The target was a bacterial integrase catalytic domain-containing protein, possibly a single domain of it.

Target sequence: MLGNLCIERANQVWQIDITYIPMKKGFMYLTAIIDVYSRFIVGWGLSNTLSAASVHQVVDRAIEVYGKPEIINSDQGSQFTCAAWLEKMRNYSIKVSMDGKGRATDNAYIERFWRTVKRDYVYLFPPINGWELEKGLDRFIKRYNFERSHQGINRQKPVDVYKARLKVAA

Starting nanobody (VHH), numbered sequentially along the chain: QVQLQESGGGLVEAGGSLRLSCLGSGLVSVLLVMGWFRQAPGKEREFVASIRLSDGSTNYADSVKGRFTISRDNAKNTVYLQMSSLKPEDTAVYYCAGADRDMRLVWGQGTQVTVSS

Folding the sequences together gives this model.
Amino acid sequence: MLGNLCIERANQVWQIDITYIPMKKGFMYLTAIIDVYSRFIVGWGLSNTLSAASVHQVVDRAIEVYGKPEIINSDQGSQFTCAAWLEKMRNYSIKVSMDGKGRATDNAYIERFWRTVKRDYVYLFPPINGWELEKGLDRFIKRYNFERSHQGINRQKPVDVYKARLKVAA
Amino acid sequence: QVQLQESGGGLVEAGGSLRLSCLGSGLVSVLLVMGWFRQAPGKEREFVASIRLSDGSTNYADSVKGRFTISRDNAKNTVYLQMSSLKPEDTAVYYCAGADRDMRLVWGQGTQVTVSS
């Protein structure tokens, strides 16, 4: 679906995904939402489990702060195909898009973010526990959004691209 | 202001060994961790190994566990990567990196490692 769509503004398409973050002892699940146009991370959260509640909280907080997207894209994981998720998206009037099987281009944006956070933070600075991980992610994502240039958006910072092409509010 | 300089790269036969060195100069006291990354042609730079400078704790990519060992000599501001049981897929430019408490990275210029079959 996303491969044929021209993505030309912030809050047009969000991608959501969950990744496994290793620590010195144990691991946690990281949910994040990326605005595809700007690469801006509009929401994230950590959980010890793959719970629907934790994923839904991340979405609710992101929408509260940044408004809702036109489309939310995910993989075909059970968290994103279940009735509770689909009902939540319908209640927000957000169109749902899911990746095609085995096509890297469909979720390439969030996968690139996972590689960046792991390569530049988690593997280099393995967090000891979930408290350290949450503090580190807060610093890392703030720098990612507000300070780091991204080659995929013409060496601009995500925040600058996000603000320049916002969806017009009614 | 921190500068990193790698050395020790070269050509080696599969199964062989190399030791890379990364010398830090300038304001090296700001660094909390140093590590090694590598980049094969046409691929993205990937993590290899890291060492926390305060306590020497290490982390390794799964692809190099058991074959590579990272170590440090804080008195010489130097970090080493001992590579053994080298494979052709280990061929890459190896970069030293250091990071401060704000996760700002500094990079060396890179050293070529080529593993022939």
């Amino acid at each position: 679906m996303l491969g044929n769509l021209c993505i030309e503004r912030a809050n047009q398409v969000w991608q959501i995904d969950i990744t496994y973050i290793p620590m010195k002892k144990g691991f946690m699940y990281l949910t994040a939402i990326i605005d595809v146009y700007s690469r801006f991370i509009v929401g994230w959260g950590l959980s010890n489990t793959l719970s629907a509640a934790s994923v839904h909280q991340v979405v609710d907080r992101a929408i509260e702060v940044y408004g809702k997207p036109e489309i939310i894209n995910s993989d075909q994981g059970s968290q994103f195909t279940c009735a509770a998720w689909l009902e939540k998206m319908r209640n927000y009037s957000i169109k749902v898009s899911m990746d095609g099987k085995g096509r890297a281009t469909d979720n390439a944006y969030i996968e690139r973010f996972w590689r960046t956070v792991k390569r530049d933070y988690v593997y280099l600075f393995p967090p000891i526990n979930g408290w350290e991980l949450e503090k580190g992610l807060d610093r890392f994502i703030k720098r990612y959004n507000f300070e780091r240039s991204h080659q995929g958006i013409n060496r601009q910072k995500p925040v600058d691209v996000y603000k320049a092409r916002l969806k017009v509010a009614a | 202001q921190v500068q990193l300089q790698e050395s020790g790269g070269g050509l080696v036969e599969a199964g062989g060994s190399l030791r890379l060195s990364c010398l830090g100069s300038g304001l090296v006291s700001v660094l909390l961790v140093m590590g090694w990354f590598r980049q094969a042609p046409g691929k993205e730079r990937e993590f290899v190994a890291s060492i926390r400078l305060s306590d020497g704790s290490t982390n390794y990519a799964d692809s190099v566990k058991g074959r590579f060992t990272i170590s440090r000599d804080n008195a010489k501001n130097t970090v080493y990567l001992q590579m053994s049981s080298l494979k052709p897929e280990d061929t890459a430019v190896y970069y030293c990196a250091g990071a401060d408490r704000d996760m700002r990275l500094v990079w060396g210029q890179g050293t070529q490692v080529t593993v022939s079959s």

All structures and changes in binding described here came from computational predictions of the interface, and none was measured.

## Candidate 1: positions 33 and 101

Substituting V to A at position 33 (CDR1) and R to N at position 101 (CDR3) was computed to be favorable. The smaller A33 kept its packing against the target's F125 but no longer reached L124. Position 101 only grazed the target's R139 either way, though asparagine may have relieved charge repulsion. Elsewhere, the binder's R52 gained packing on F125 and a salt bridge to the target's E132, and its E44 paired with the target's R119, while its A99 left F125. Neither substitution could be credited alone, and both entered the current lead.

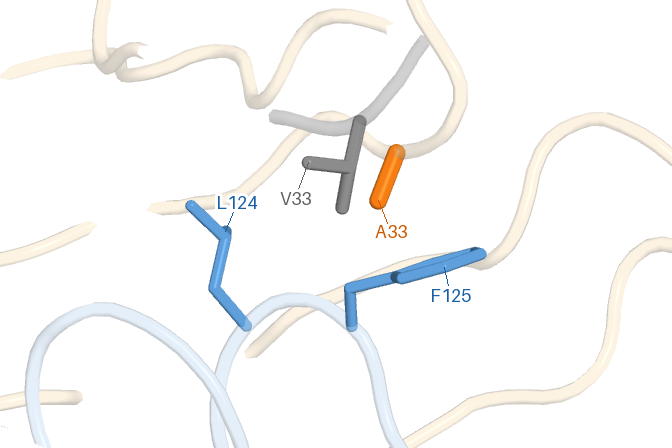
V to A at position 33 beside L124 and F125, with the old side chain gray, the new one orange and target residues blue. In every panel, a dashed line is a polar contact in that particular model; some don't hold up in repeat predictions, and the text doesn't count them.

## Candidate 2: positions 32, 50, 55 and 102

This candidate combined L to R at position 32 (CDR1), S to R at 50 and D to Y at 55 (CDR2), and D to G at 102 (CDR3). It came out far behind in the prediction, with no reliable pose. In the current lead, L32 packed on the target's F125, S50 hydrogen-bonded to the backbone of its Y123 and L124, and D55 and D102 formed salt bridges with its K24 and R143, respectively. Removing acids and adding arginines plausibly suited this basic surface poorly.

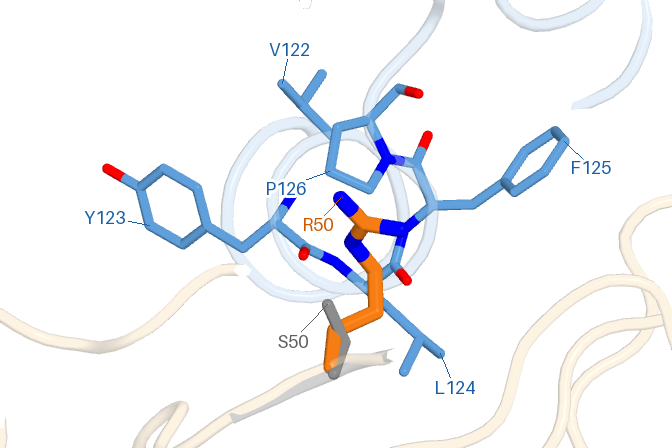
S to R at position 50, overlaid on the earlier pose, with target residues V122 to P126.

## Candidate 3: positions 59, 103 and 104

Together, N to L at position 59 (CDR2), M to W at 103 and R to A at 104 (CDR3) were predicted to be severely damaging. The binding geometry became uncertain. Leucine could not reproduce the side-chain hydrogen bonding available to N59, which had bonded to the target's Y123 backbone. Tryptophan may have been too bulky for the place M103 held among the target's Y121, F125, G136, R139 and F140. Any benefit from removing the like charge beside its R143 was hidden.

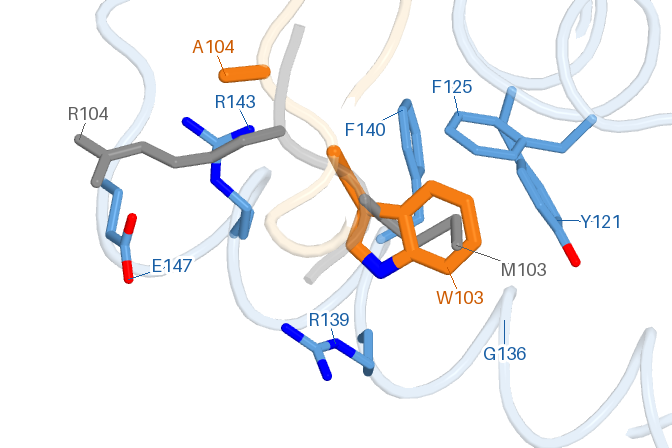
M to W at position 103 and R to A at 104, with target residues including Y121, F140 and R143.

## Candidate 4: positions 33, 55 and 99

With A to V at position 33, D to G at 55 and A to L at 99 (CDR3), the nanobody came out ahead in the prediction. V33 regained the target's L124, and L99 packed on its Y121 and F125, where alanine had touched L124. The binder's framework residue F47 also reached L124. Fuller hydrophobic packing may have outweighed the loss of the D55 and E44 salt bridges to the target's K24 and R119, and of the S50 hydrogen bond to its Y123. This became the current lead.

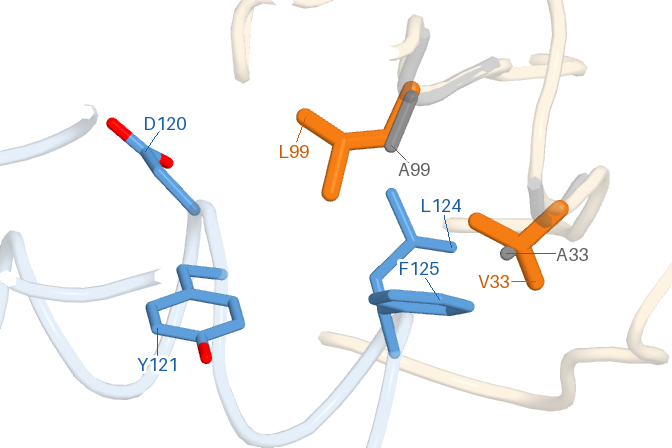
A to L at position 99 and A to V at 33, with target residues D120, Y121, L124 and F125.

## Candidate 5: positions 52, 99 and 105

Changing R to V at position 52 (CDR2), L to F at 99 and L to W at 105 (CDR3) was computed to be strongly unfavorable. No dependable complex emerged. R52 had packed on the target's F125, hydrogen-bonded to its P126 backbone and paired with its E132, a combination valine could not supply. The new rings may also have crowded the target around Y121 and D120, where L99 and L105 had rested.

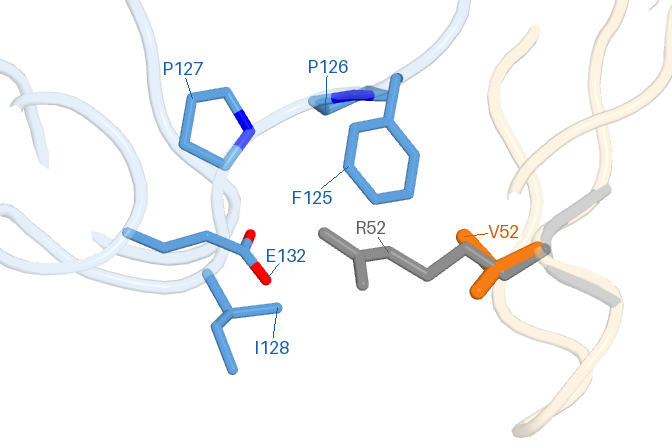
R to V at position 52, overlaid on the earlier pose, with target residues F125 to I128 and E132.

## Candidate 6: positions 99 and 103

The CDR3 pair L to I at position 99 and M to R at 103 fell far behind in the prediction and could not be placed with confidence. Arginine brought a positive charge to a largely nonpolar site bordered by the target's R139, a likely mismatch. Isoleucine's earlier branching may also have disturbed packing on the target's Y121 and F125.

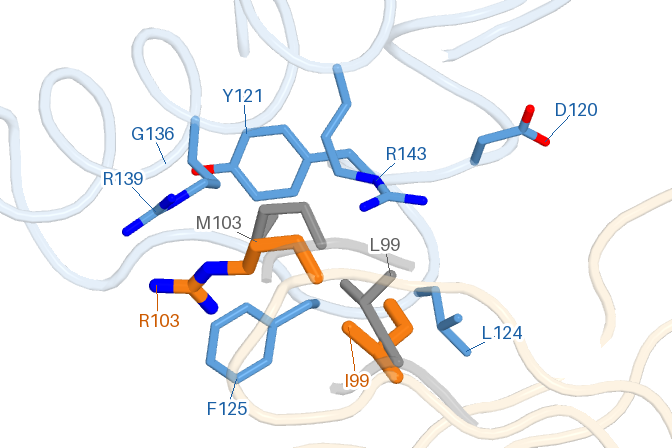
M to R at position 103 and L to I at 99, overlaid on the earlier pose, near target residues Y121, F125 and R139.

## Candidate 7: positions 30, 34, 101 and 104

The substitutions V to T at position 30 and M to R at 34 (CDR1), with N to P at 101 and R to A at 104, were predicted to be tolerated, leaving binding about unchanged. Position 30 made no lasting contact, and positions 34 and 101 at most brushed the target. A104 still packed on the target's R143, without the like charge, while the binder's L99 lost contact with Y121. The current lead was retained.

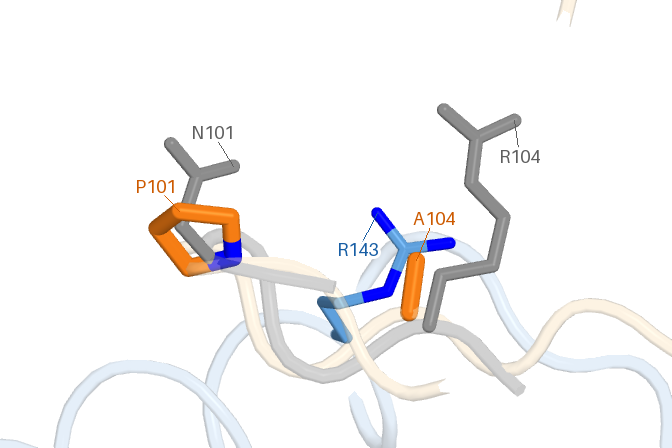
R to A at position 104 and N to P at 101, with the target's R143.

## Candidate 8: positions 52 and 59

In CDR2, R to Y at position 52 with N to G at 59 was predicted to be highly damaging. The resulting pose was unreliable. Tyrosine lacked the charge to pair with the target's E132, and glycine had no side chain to bond to its Y123 backbone or pack on P126. Either loss might have loosened the hold on this part of the target.

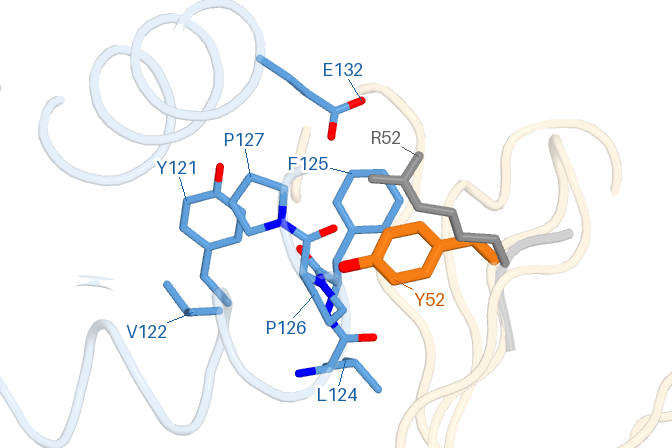
R to Y at position 52, overlaid on the earlier pose, with target residues including F125, P126 and E132.

## Candidate 9: positions 30, 33, 55 and 104

A candidate carrying V to I at position 30, V to A at 33, G to D at 55 and R to A at 104 was predicted to be advantageous. Neither I30 nor D55 engaged the target steadily, and A33 maintained packing on its L124 and F125. The binder's S50 recovered its hydrogen bond to the Y123 backbone, its L99 shifted from Y121 to L124, and its F47 left L124. A104 removed the like charge beside the target's R143, but had also appeared in the neutral candidate 7, so the gain could not be assigned to it. All four substitutions passed into the current lead.

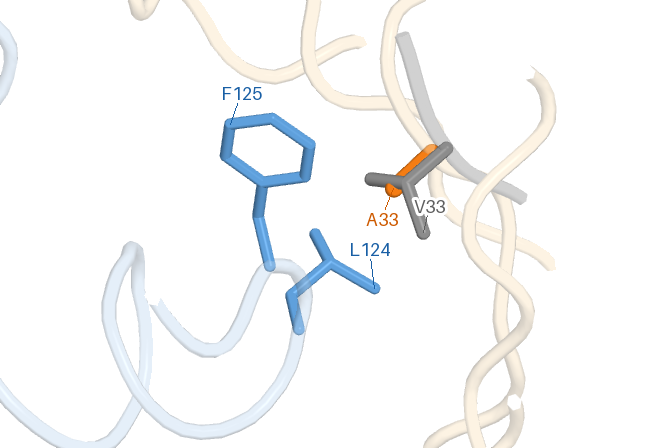
V to A at position 33, with the target's L124 and F125.

## Candidate 10: positions 32, 52, 99 and 104

Introducing L to W at position 32, R to Y at 52, L to F at 99 and A to W at 104 was computed to be very unfavorable, and no trustworthy pose was found. The original residues at 32, 52 and 99 all converged on the target's F125, probably leaving little room for aromatic rings. The charge that paired with its E132 was also removed, and bulk was added beside its R143.

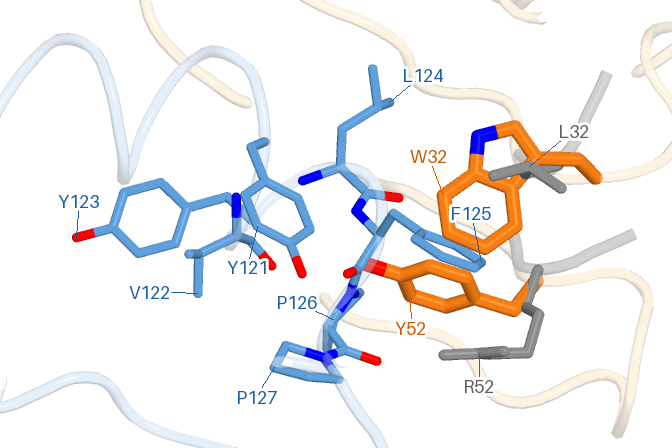
R to Y at position 52 and L to W at 32, overlaid on the earlier pose, with target residues Y121 to P127.

## Candidate 11: positions 50 and 58

The prediction placed S to D at position 50 with T to D at 58 (CDR2) far behind the current lead, without a well-defined complex. T58 had made no steady contact, so position 50 was the likelier cause. Serine's hydroxyl can donate hydrogen bonds to backbone carbonyls such as those of the target's Y123 and L124, whereas aspartate would tend to repel them.

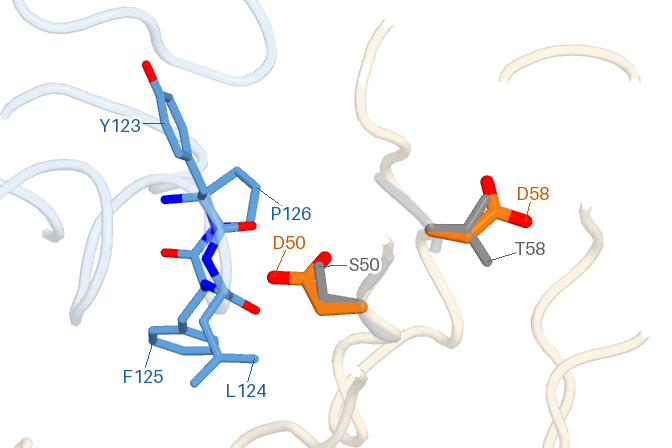
S to D at position 50 and T to D at 58, overlaid on the earlier pose, with target residues Y123 to P126.

## Candidate 12: positions 50 and 58

Substituting S to I at position 50 and T to S at 58 was predicted to be markedly damaging. I50 still packed on the target's L124, but the backbone hydrogen bonds disappeared. The binder's A33, F37 and F47 lost packing on L124, R119 and Y123, respectively, although F47 gained L124 and R52 gained I128. Since position 58 remained out of contact, the result suggested that position 50 needed a small hydrogen-bond donor.

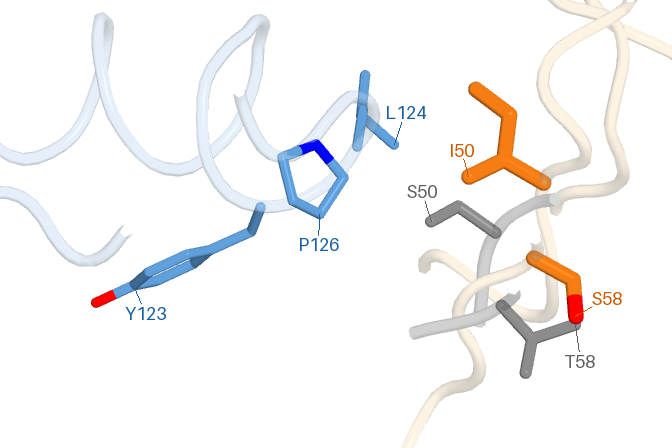
S to I at position 50 and T to S at 58, with target residues Y123, L124 and P126.

## Candidate 13: positions 57, 102 and 104

The combination of S to T at position 57 (CDR2), D to N at 102 and A to L at 104 came out behind in the prediction. T57 gained packing on the target's K24, L104 stayed against its R143, and the binder's L99 regained Y121. However, N102 only skimmed the target's R139 and R143, both of which had formed salt bridges with D102. Because asparagine resembles aspartate in size, the missing charge was the most plausible explanation.

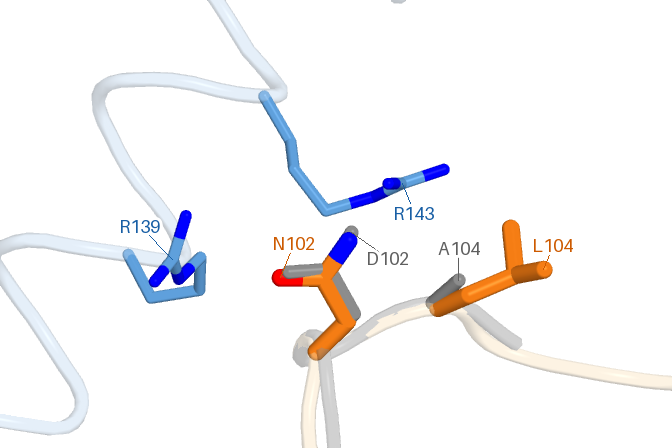
D to N at position 102 and A to L at 104, with the target's R139 and R143.

## Candidate 14: positions 32, 50 and 52

A heavily unfavorable change was computed for L to V at position 32, S to R at 50 and R to L at 52. The nanobody's placement was left in doubt. Valine shortened the reach toward the target's F125, arginine probably overfilled the space beside its Y123 and L124, and leucine could not form the salt bridge with its E132.

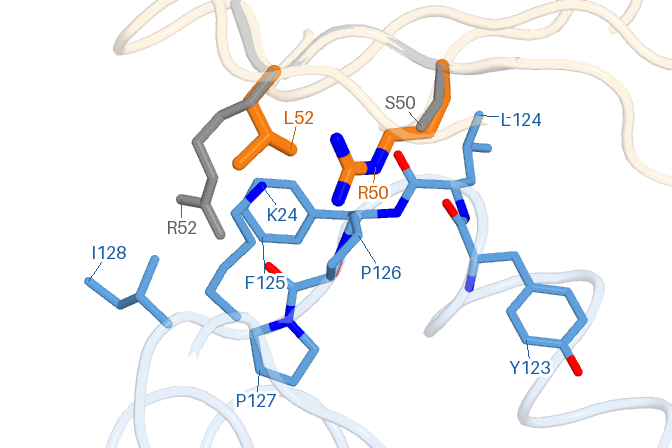
S to R at position 50 and R to L at 52, overlaid on the earlier pose, with target residues K24 and Y123 to I128.

## Candidate 15: positions 52, 102, 103 and 105

Here R to S at position 52, D to Y at 102, M to F at 103 and L to E at 105 were together predicted to be severely damaging. No convincing pose remained. The charges that paired with the target's E132, R139 and R143 were gone, and a rigid ring replaced the flexible methionine. Glutamate may also have been repelled by the target's D120, on which L105 had packed.

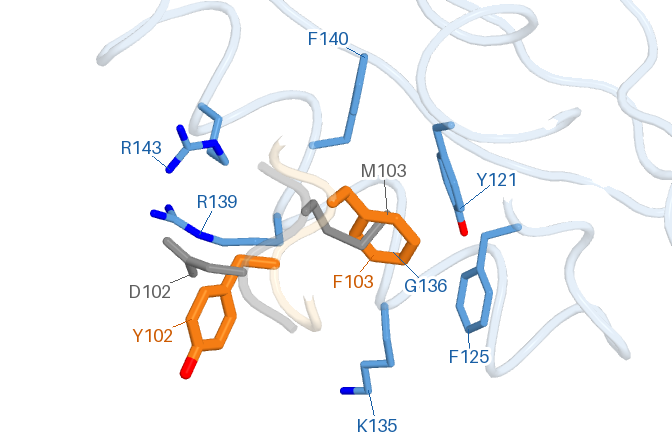
M to F at position 103 and D to Y at 102, overlaid on the earlier pose, near target residues Y121, R139 and R143.

## Candidate 16: positions 32, 99, 103 and 104

With L to R at position 32, L to V at 99, M to Y at 103 and A to D at 104, the design came out far behind in the prediction. R32 and V99 preserved their predecessors' contacts. Y103 reached the target's F125 and K135 and made a backbone hydrogen bond to R143, but lost F140. D104 formed a salt bridge with R143, while the binder's D102 lost that bridge and its packing on R139, and its A33 left L124. The new contacts may merely have displaced better ones, though they did not clearly explain so large a decline.

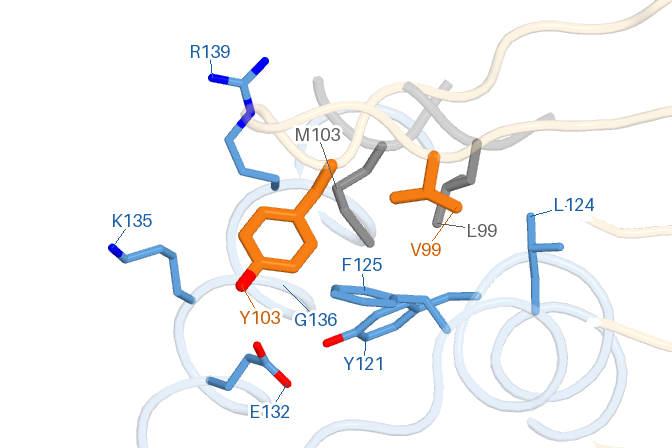
M to Y at position 103 and L to V at 99, with target residues including Y121, F125, K135 and R139.

## Candidate 17: positions 52, 59, 98 and 103

The set R to V at position 52, N to F at 59, G to V at 98 (CDR3) and M to H at 103 was computed to be strongly unfavorable, and its orientation on the target was unresolved. Both CDR2 substitutions removed polar side chains that had held the target's backbone at P126 and Y123. G98 had only grazed its L124, but valine could have strained CDR3, and histidine probably fitted the methionine site poorly.

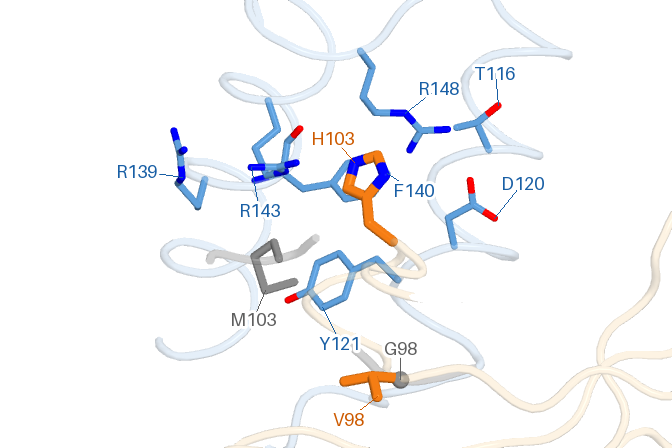
M to H at position 103 and G to V at 98, overlaid on the earlier pose, near target residues D120, Y121 and F140.

## Candidate 18: positions 33, 99, 102 and 103

Combining A to I at position 33, L to V at 99, D to I at 102 and M to Y at 103 was predicted to be highly damaging, yielding no credible complex. The first two substitutions reshaped the packing on the target's L124 and F125. Valine at 99 and tyrosine at 103 had been compatible with a pose in candidate 16, so crowding at 33 or the missing acid beside the target's R139 and R143 may have contributed.

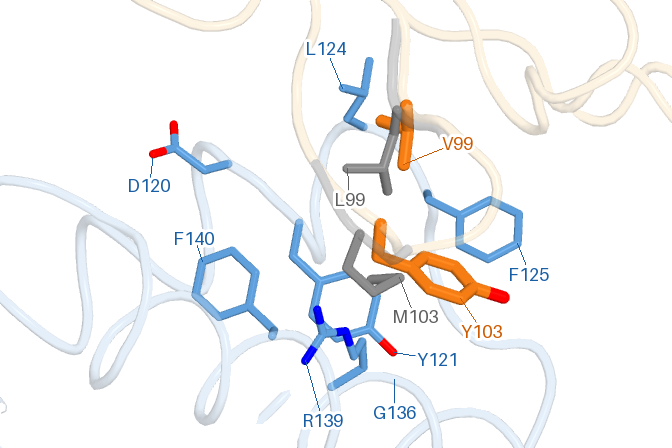
M to Y at position 103 and L to V at 99, overlaid on the earlier pose, near target residues Y121, L124, F125 and F140.

## The resulting design and the target's preferences

Candidate 9 was the best design overall, coming out far ahead of the starting nanobody in the prediction, with a confidently modelled interface. It differed from the start by V to I at position 30, V to A at 33, A to L at 99, R to N at 101 and R to A at 104.

Final sequence: QVQLQESGGGLVEAGGSLRLSCLGSGLVSILLAMGWFRQAPGKEREFVASIRLSDGSTNYADSVKGRFTISRDNAKNTVYLQMSSLKPEDTAVYYCAGLDNDMALVWGQGTQVTVSS

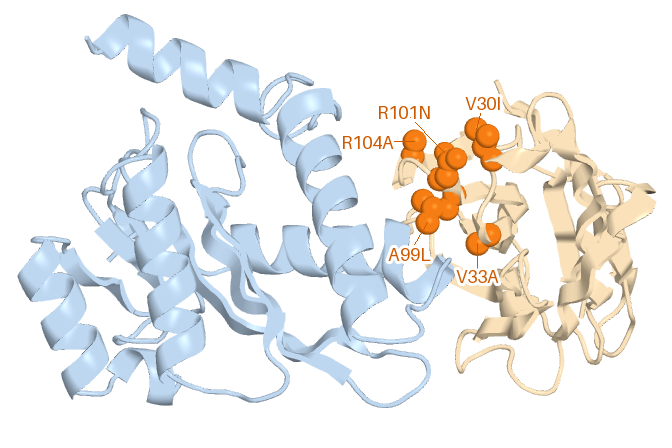
The whole final complex, with the target pale blue, the binder pale orange and side chains that differ from the start as orange spheres.

The predictions favored moderately sized aliphatic side chains around the target's L124 and F125, where a helix gave way to a loop: leucine at binder positions 32 and 99, and alanine or valine at 33. The framework residues F37 and F47 extended this packing to the target's R119 and Y123. In CDR2, the favored residues were polar, with S50 and N59 bonding to the target's backbone and R52 bridging its F125, P126 and E132.

In CDR3, the predictions favored an acid at 102 facing the target's R139 and R143, a flexible methionine at 103 between its helical residues Y121, G136, R139 and F140, a small neutral residue at 104, and leucine at 105 against its D120. Binder positions 30, 34, 55 and 101 appeared more permissive.

Because substitutions always came in groups, each of these preferences remained an inference. On that basis, the predictions argued against aromatic bulk around the target's F125, rings or positive charge at binder position 103, loss of the charges at 52 and 102, and replacement of the hydrogen-bonding residues at 50 and 59.